# Redesigning a minibinder against a DUF4325 domain-containing protein

The starting design is a 75-residue minibinder that meets its target, a DUF4325 domain-containing protein from Chloroflexota, with an N-terminal loop, two strands and a helix. All structures and binding effects described here are predicted by computation, not measured in a laboratory.

Target sequence: MNRIQLAEQIGKYCVTVQDGQRVYAQIYPLLKAAQPVQLDFAGVQVVASPFLNVAVGRLLRDFDSETLNKLLKFENLAVGFKPILRRVIENAKRYYADPKYREAVEAVITKREEDFDAD

Starting binder: NPAAPPPNVYAEIEGDIELFIAVSQRGDRMRVILAADGEVEIDATVDLTTEEGRERAGRLIAEAMRRYRELAAQQ

This is the structural model for those sequences.
């Protein structure tokens, strides 16, 4: 049983890309070896999509939904954050499965980066 | 391929045009927005290269989510 206690490894805020990359790097080889993984959110007060996109969404590049549903479990995730997780997974499925959608999304990102800098 | 994470265009947007919270990150900058009824209550950018900035990012998102829930409960 591979239980990852996020509050111990990261702290009470699971919100950044950098923290998401740390979790991704830890769980990817376990999932590749077909080992079950539990992400335990006990003690985590805030979860945000920059973290989830990298820690979880990126897994959809190499693993299908069926495999992830079987091997990867989310424990103690507060009910208010479940919609965020659901949306991250659905967007990632579409992003990695559809080259035309991926191209369209990347074009929007380029435009948003220009707006982000201009604010 | 670590170069292809999901884009931050999928950053969290909770709510609708009348009440929403958005969190996005690009590089070492994070932006948190809370807007209600056409008024922006929070619009802050945080520098993630410092420990203080990373802690502030978490507190800022927590405050925005708390305020969002207060406003949503009034609807």
């Amino acid at each position: 049983m591979n239980r990852i206690q996020l509050a111990e490894q990261i702290g009470k805020y699971c919100v950044t890309v950098q923290d998401g990359q740390r979790v991704y790097a830890q769980i990817y080889p376990l999932l590749k070896a077909a080992q079950p993984v539990q992400l335990d959110f006990a003690g985590v007060q805030v979860v945000a999509s920059p973290f989830l996109n990298v820690a979880v969404g990126r897994l959809l590049r190499d693993f299908d939904s069926e495999t992830l549903n079987k091997l990867l479990k989310f424990e103690n995730l507060a009910v208010g954050f479940k919609p965020i997780l659901r949306r991250v997974i659905e967007n990632a499925k579409r992003y990695y499965a559809d080259p035309k959608y991926r191209e369209a999304v990347e074009a929007v990102i380029t435009k948003r980066e220009e707006d982000f800098d201009a604010d | 391929n670590p170069a292809a994470p999901p884009p931050n265009v999928y950053a969290e947007i909770e709510g609708d045009i009348e009440l929403f919270i958005a969190v996005s990150q690009r590089g070492d900058r994070m932006r948190v927005i809370l807007a209600a009824d056409g008024e922006v209550e929070i619009d802050a950018t945080v520098d993630l290269t410092t420990e203080e900035g990373r802690e502030r990012a978490g507190r800022l998102i927590a405050e925005a989510m708390r305020r969002y829930r207060e406003l949503a409960a009034q609807q």

The binder's N-terminal loop runs past target Arg58, Arg87 and Ile109. Its strands cover target Val15 through Gln18 and Pro50, and reach Phe116 and nearby acidic residues. Its helix rests against target Tyr13, Val46 and Phe81. Each round makes one or two swaps in the current lead, the best design so far, and is judged against that lead.

## Round 1: P2Y and R31Y

Predicted binding after P2Y and R31Y is sharply reduced. Binder Pro2, in the N-terminal loop, has no lasting contact, while Arg31, on the second strand, lies against target Phe116 and forms a salt bridge with Asp119. Tyrosine cannot supply that charge, but the variant has no reliable docked structure, and neither swap can be blamed alone.

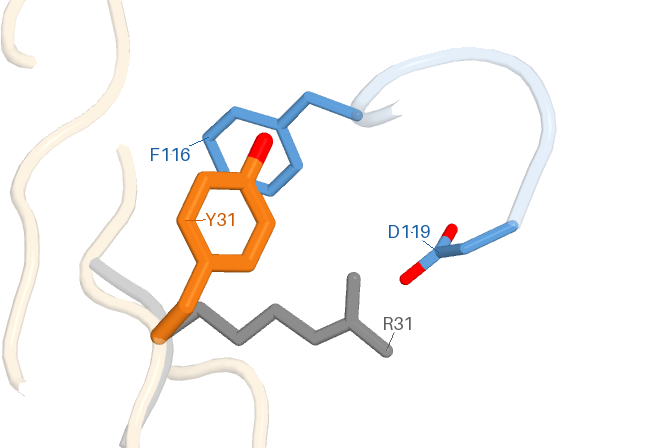
R31Y is overlaid on the earlier pose near target Phe116 and Asp119, with the old side chain gray, the new one orange and target residues blue. In every panel, a dashed line is a polar contact in that particular model; the text counts only contacts that most of the models share.

## Round 2: P5F and I13L

The P5F and I13L variant is predicted to engage the target more strongly, and becomes the current lead. In the binder's loop, position 5 loses its contact with target Arg58, and position 13 trades a backbone hydrogen bond to Arg87 for hydrophobic contact with Ile84. That contact may help, but the swaps' contributions cannot be separated.

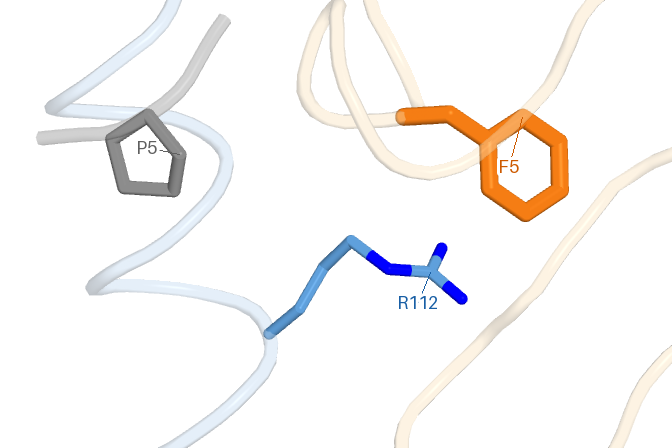
P5F is shown with target Arg112, the old binder overlaid on the new pose.

## Round 3: A62N

With A62N, the binder is expected to bind less readily. Ala62, in the binder's helix, only grazes target Val46. Asparagine presses closer, the binder repositions, and its Arg26 gains a hydrogen bond to the backbone of target Glu113. A larger, polar group probably suits this hydrophobic spot poorly.

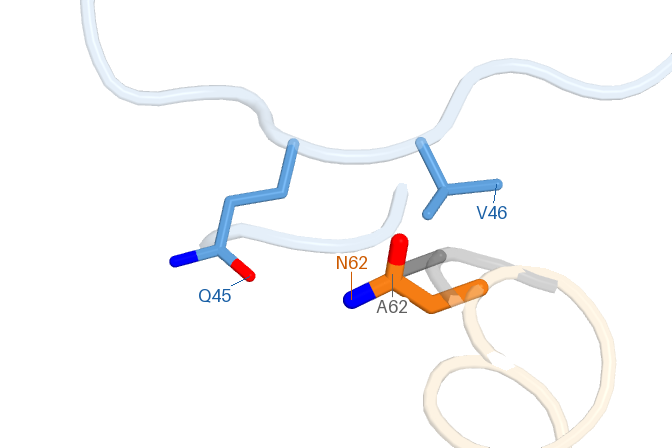
A62N is shown beside target Gln45 and Val46.

## Round 4: G58W

G58W is predicted to weaken binding greatly. Gly58, in the binder's helix, just brushes target Tyr13 and Val46, and with tryptophan no dependable complex emerges. The likely reason is that the helix sits too close here to admit a large ring.

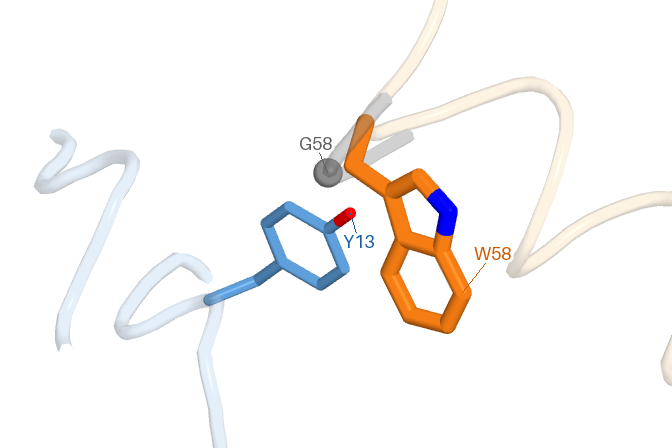
G58W is shown beside target Tyr13.

## Round 5: P6D and E55K

Modelled binding after P6D and E55K is reduced. Binder loop position 6 exchanges contact with target Ile109 for a salt bridge to Arg58. In the binder's helix, Glu55 rests against target Tyr13, which lysine hardly reaches. The new salt bridge evidently does not offset the pair's combined cost.

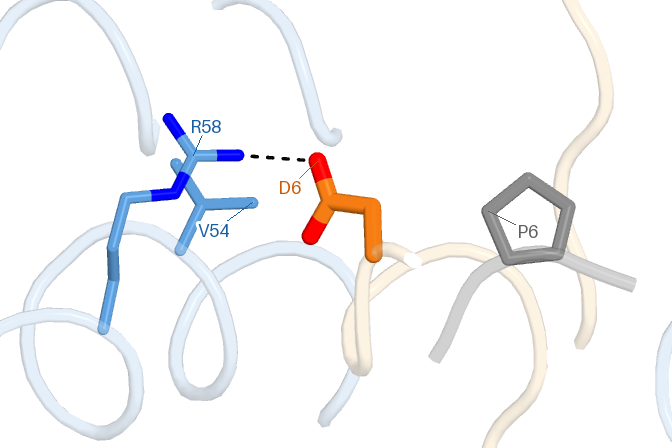
P6D is shown with target Val54 and Arg58, the old binder overlaid on the new pose.

## Round 6: A22E

The A22E variant is predicted to engage the target more strongly, and is carried forward. Ala22, on the binder's first strand, has no regular partner, whereas glutamate reaches target Arg112 and forms a salt bridge. This charge pairing plausibly outweighs the loop contacts lost between binder Ala11 and target Ser49, and binder Leu13 and target Ile84.

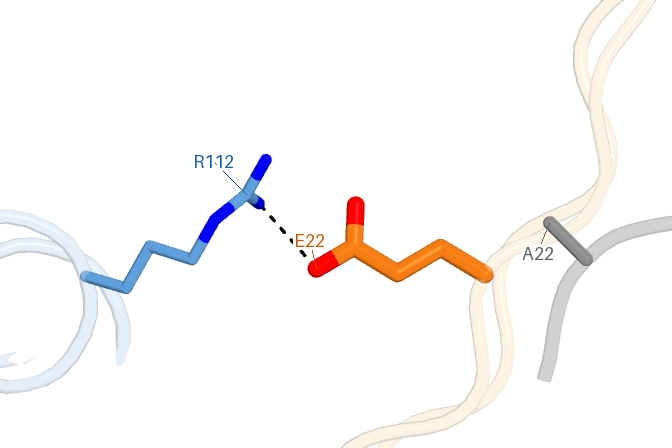
A22E is shown beside target Arg112.

## Round 7: E12A and R26G

With E12A and R26G, the binder is expected to bind far less readily. Binder loop residue Glu12 has no persistent contact in the current lead, but Arg26, on the first strand, lies against target Phe116 and pairs with Asp117. Glycine removes that side chain and may loosen the strand. Arg26 is thus the likelier cause, though the swaps come together and yield no credible complex.

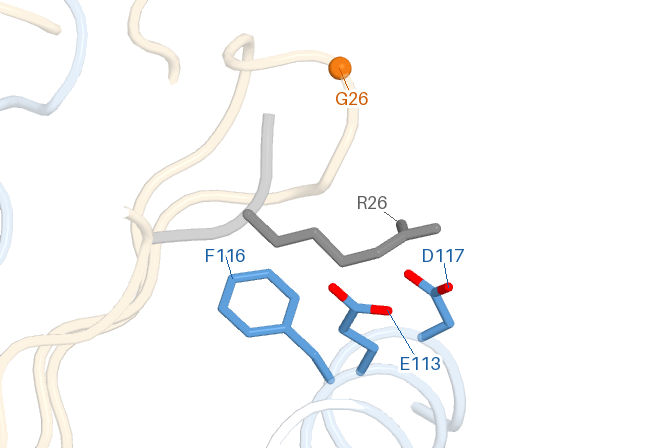
R26G is overlaid on the earlier pose near target Glu113, Phe116 and Asp117.

## Round 8: E22I

E22I is predicted to weaken binding. The salt bridge from the binder's first strand to target Arg112 disappears, and isoleucine scarcely touches the arginine. Since both alanine and isoleucine trail glutamate, this position appears to reward negative charge more than bulk.

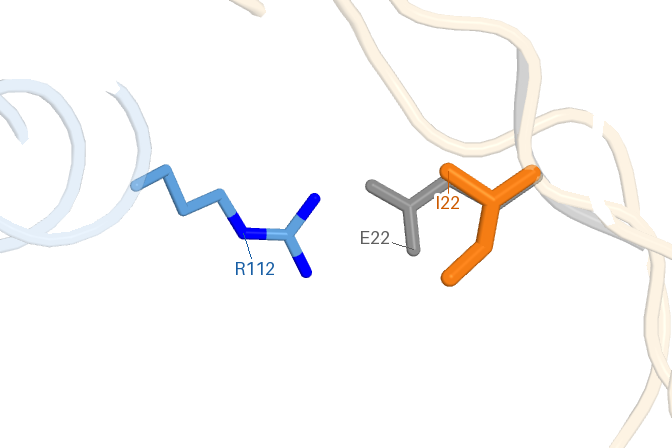
E22I is shown beside target Arg112.

## Round 9: D28N and R29F

Computed binding after D28N and R29F falls steeply. Asp28, in the loop between the binder's strands, hydrogen-bonds to target Gln18. Arg29, on the second strand, contacts Phe116 and hydrogen-bonds to its backbone. Both charges are removed, and phenylalanine's ring cannot donate that bond. The variant cannot be placed reliably, and each swap's share is unknown.

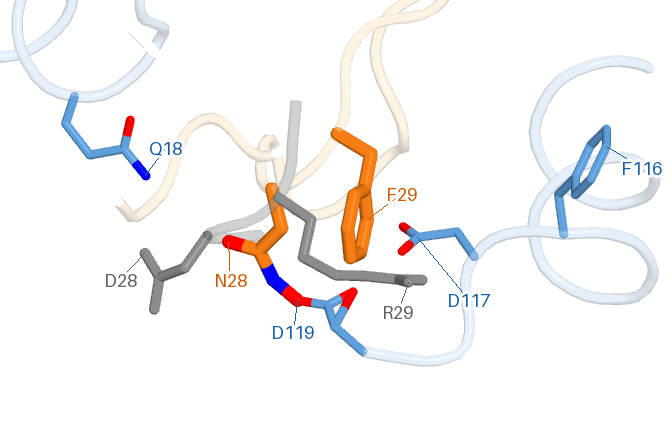
D28N and R29F are shown with target Gln18, Phe116, Asp117 and Asp119.

## Round 10: F5V and D28Y

The F5V and D28Y variant is predicted to engage the target much less strongly. In the current lead, binder loop residue Phe5 nestles among target Asn53, Gly57, Ala92 and Tyr95, and Asp28 bonds to Gln18. Valine offers less surface, while tyrosine puts a bulky ring in a short loop. With no trustworthy structure, either could be responsible.

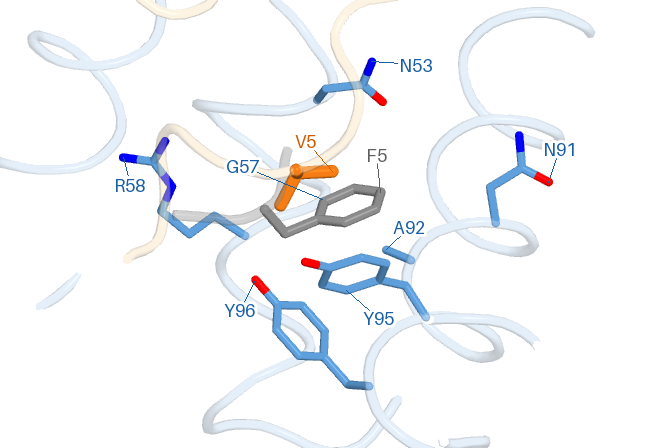
F5V is overlaid on the earlier pose near target Asn53, Gly57, Ala92 and Tyr95.

## Round 11: L13M

With L13M, the binder is expected to bind about as before, and the lead stands. Neither side chain keeps hold of the target from this loop position, which fits the neutral result. Binder Arg59 comes near the like-charged target Lys12, without an evident net penalty.

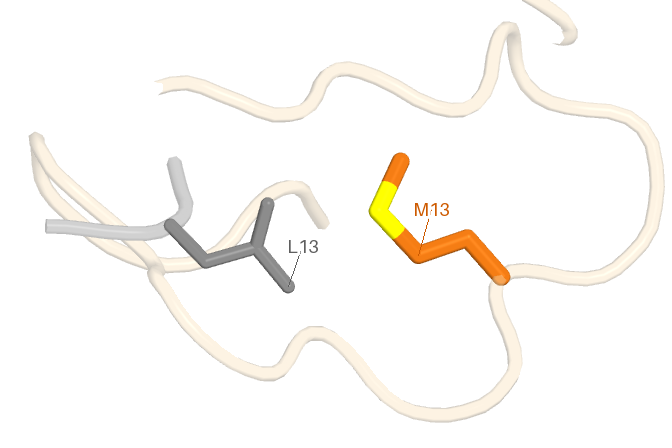
L13M is shown with the old binder overlaid on the new pose and no target residue close enough to draw.

## Round 12: Q25M

Q25M is predicted to weaken binding severely. Gln25, on the binder's first strand, fits against target Thr16, Val17 and Pro50, hydrogen-bonding to the Val17 backbone and to Gln18. Methionine is similar in size but lacks the amide, and no convincing complex forms. Those hydrogen bonds probably anchor the strand.

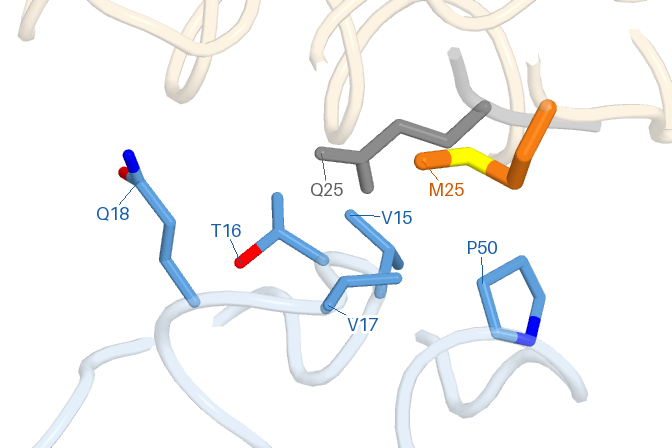
Q25M is shown among target Thr16, Val17, Gln18 and Pro50.

## Round 13: F5D

Predicted binding after F5D is essentially unchanged, so Phe5 stays. This binder loop position gives up its contacts around target Tyr95 for a salt bridge with Arg58, and the two may be of similar value. The ring's dispensability casts more suspicion on D28Y in round 10, although valine could not make this compensating bridge.

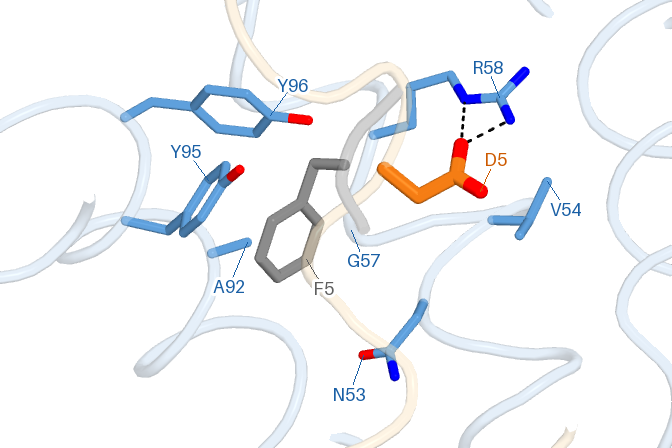
F5D is shown near target Asn53, Arg58, Ala92 and Tyr95.

## Round 14: A3Y

The A3Y variant is predicted to engage the target about as strongly as the current lead, and is not kept. Ala3, near the binder's N-terminus, skims target Arg58 and Tyr96, whereas tyrosine settles against Val105 and Ile109. Binder Glu55 meanwhile loses contact with target Tyr13, perhaps cancelling any gain.

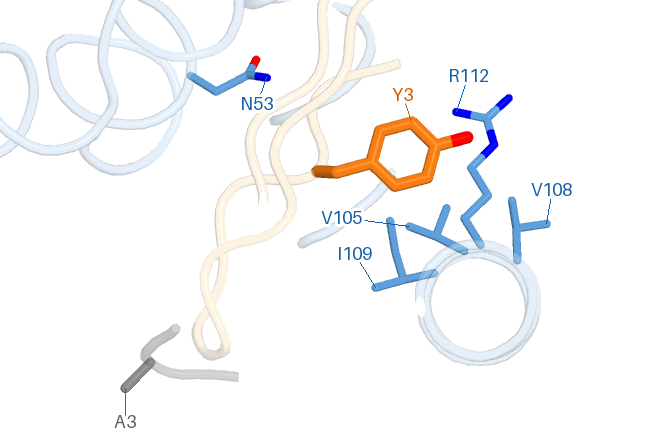
A3Y is shown near target Val105 and Ile109, the old binder overlaid on the new pose.

## Round 15: E12D

With E12D, the binder is expected to bind more readily, and this variant becomes the current lead. Neither acid holds a steady contact from this loop position, so the effect seems indirect. Elsewhere, binder Pro7 gains a backbone hydrogen bond to target Asn53, Val23 meets target Ala48, and Glu55 hydrogen-bonds to target Tyr13. The shorter side chain may let the loop settle differently.

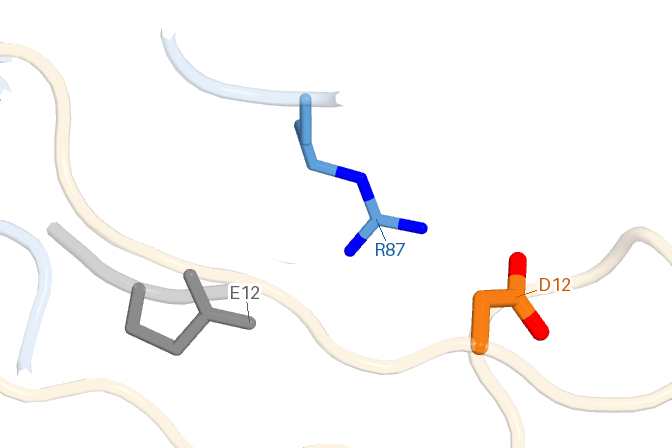
E12D is shown with target Arg87, the old binder overlaid on the new pose.

## Round 16: P6T and G58I

P6T and G58I together are predicted to weaken binding greatly. Binder loop position 6 goes from grazing target Asn53 to making a backbone hydrogen bond with it and touching Asn91. Helix position 58, formerly in light contact, presses against target Tyr13 and Val15. The binder moves, separating its Asp28 from target Gln18 and Leu48 from Thr16, and breaking Glu55's salt bridge to Lys12. Crowding at position 58 would agree with round 4, although P6T may contribute.

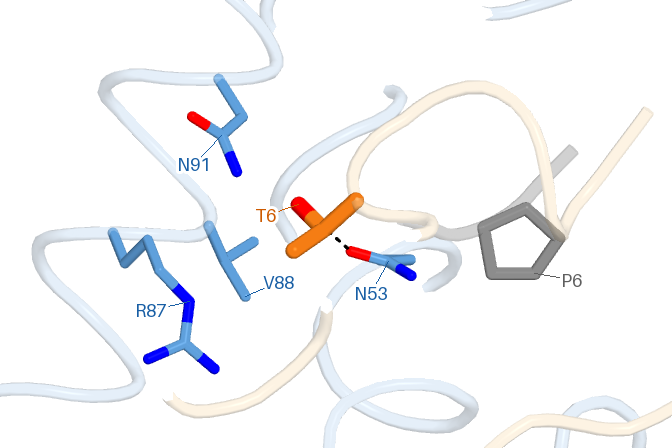
P6T is shown near target Asn53 and Asn91, the old binder overlaid on the new pose.

## Round 17: M65Y

Modelled binding after M65Y is markedly reduced. Met65, in the binder's helix, rests on target Phe81, whereas tyrosine lies against Ile84. Binder Ile61 takes over from Val23 at target Ala48, and Gln25 gains contact with Pro50. Flexible methionine probably fits this hydrophobic patch better than a rigid ring with a polar tip.

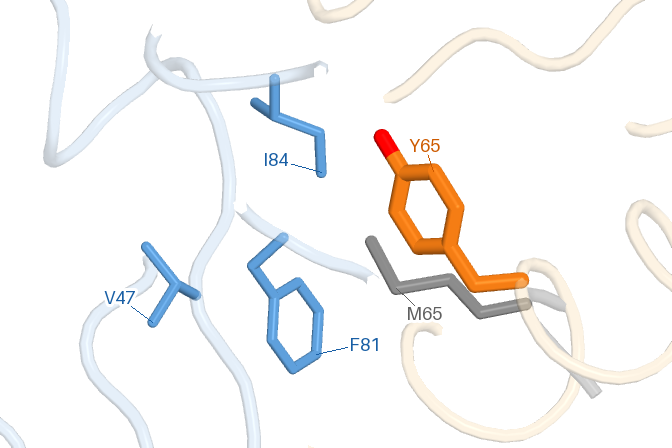
M65Y is shown with target Val47, Phe81 and Ile84.

## Round 18: A11V and M30I

The A11V and M30I variant is predicted to engage the target far less strongly. Binder loop position 11 leaves the fringe of target Arg87 to contact Val105, Val108 and Ile109 and make a backbone hydrogen bond with Asn91. On the second strand, Met30 covers target Val15, Thr16 and Pro50, contacts that the shorter, branched isoleucine loses. The binder reorients, gaining other loop contacts but breaking the bridge from its Glu22 to target Arg112. Whichever swap drives this, the loop's gains appear not to repay the losses.

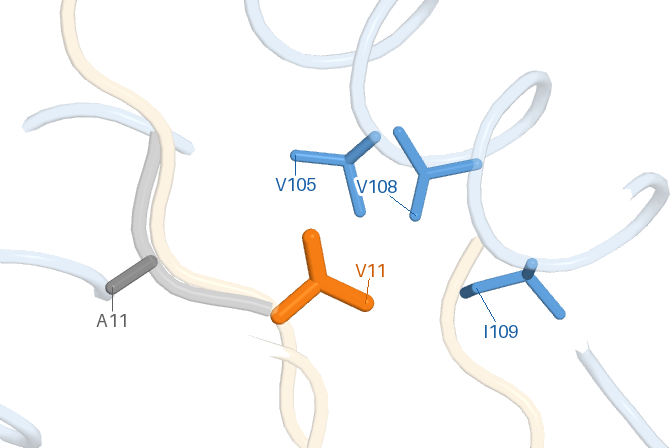
A11V is shown near target Val105, Val108 and Ile109, the old binder overlaid on the new pose.

## Round 19: N8P and V9L

With N8P and V9L, the binder is expected to bind less readily. In the binder's loop, position 8 loses its faint contacts with target Asn53 and Arg112, while the previously unengaged position 9 reaches Arg112. Binder Glu55 also loses its hydrogen bond to target Tyr13. Proline may restrict the loop unfavorably, but neither swap is tested alone.

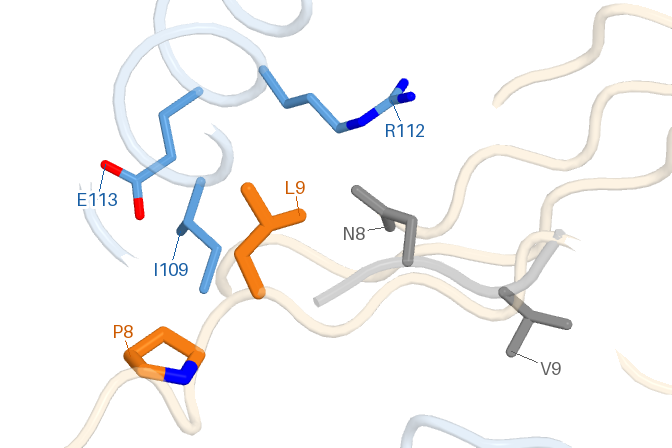
N8P and V9L are shown near target Ile109, Arg112 and Glu113, the old binder overlaid on the new pose.

## The resulting design and what the target favors

The best design is the lead from round 15, carrying P5F, E12D, I13L and A22E. It is predicted to bind far better than the starting design, with a confidently modelled interface.

Final binder: NPAAFPPNVYADLEGDIELFIEVSQRGDRMRVILAADGEVEIDATVDLTTEEGRERAGRLIAEAMRRYRELAAQQ

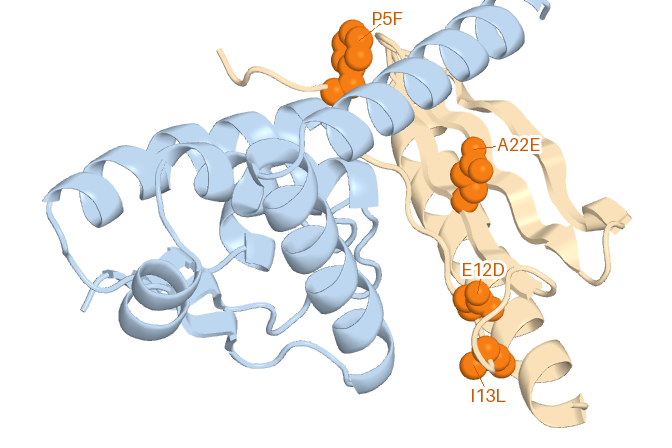
The final complex shows the target in pale blue, the binder in pale orange and the side chains that differ from the start as orange spheres.

The predictions favor an amide at binder position 25 to hydrogen-bond with target Val17 and Gln18, an acid at 22 opposite Arg112, and methionine at 65 against Phe81. Binder positions 58 and 62, near target Val46, do best as glycine and alanine. Single swaps support each of these preferences.

Less directly, the models favor keeping binder Val23, Met30, Leu48 and Ile61 as hydrophobic cover for target Val15, Thr16, Val46, Ala48 and Pro50. They also retain binder Arg26, Arg29 and Arg31 around target Phe116, Asp28 at Gln18, and Glu55 at Lys12 and Tyr13. The N-terminal loop tolerates more variety, though aspartate is preferred to glutamate at 12.

The predictions argue against adding bulk where the helix meets the target, stripping polar groups from the strands, or gaining loop contacts at the expense of the central interface.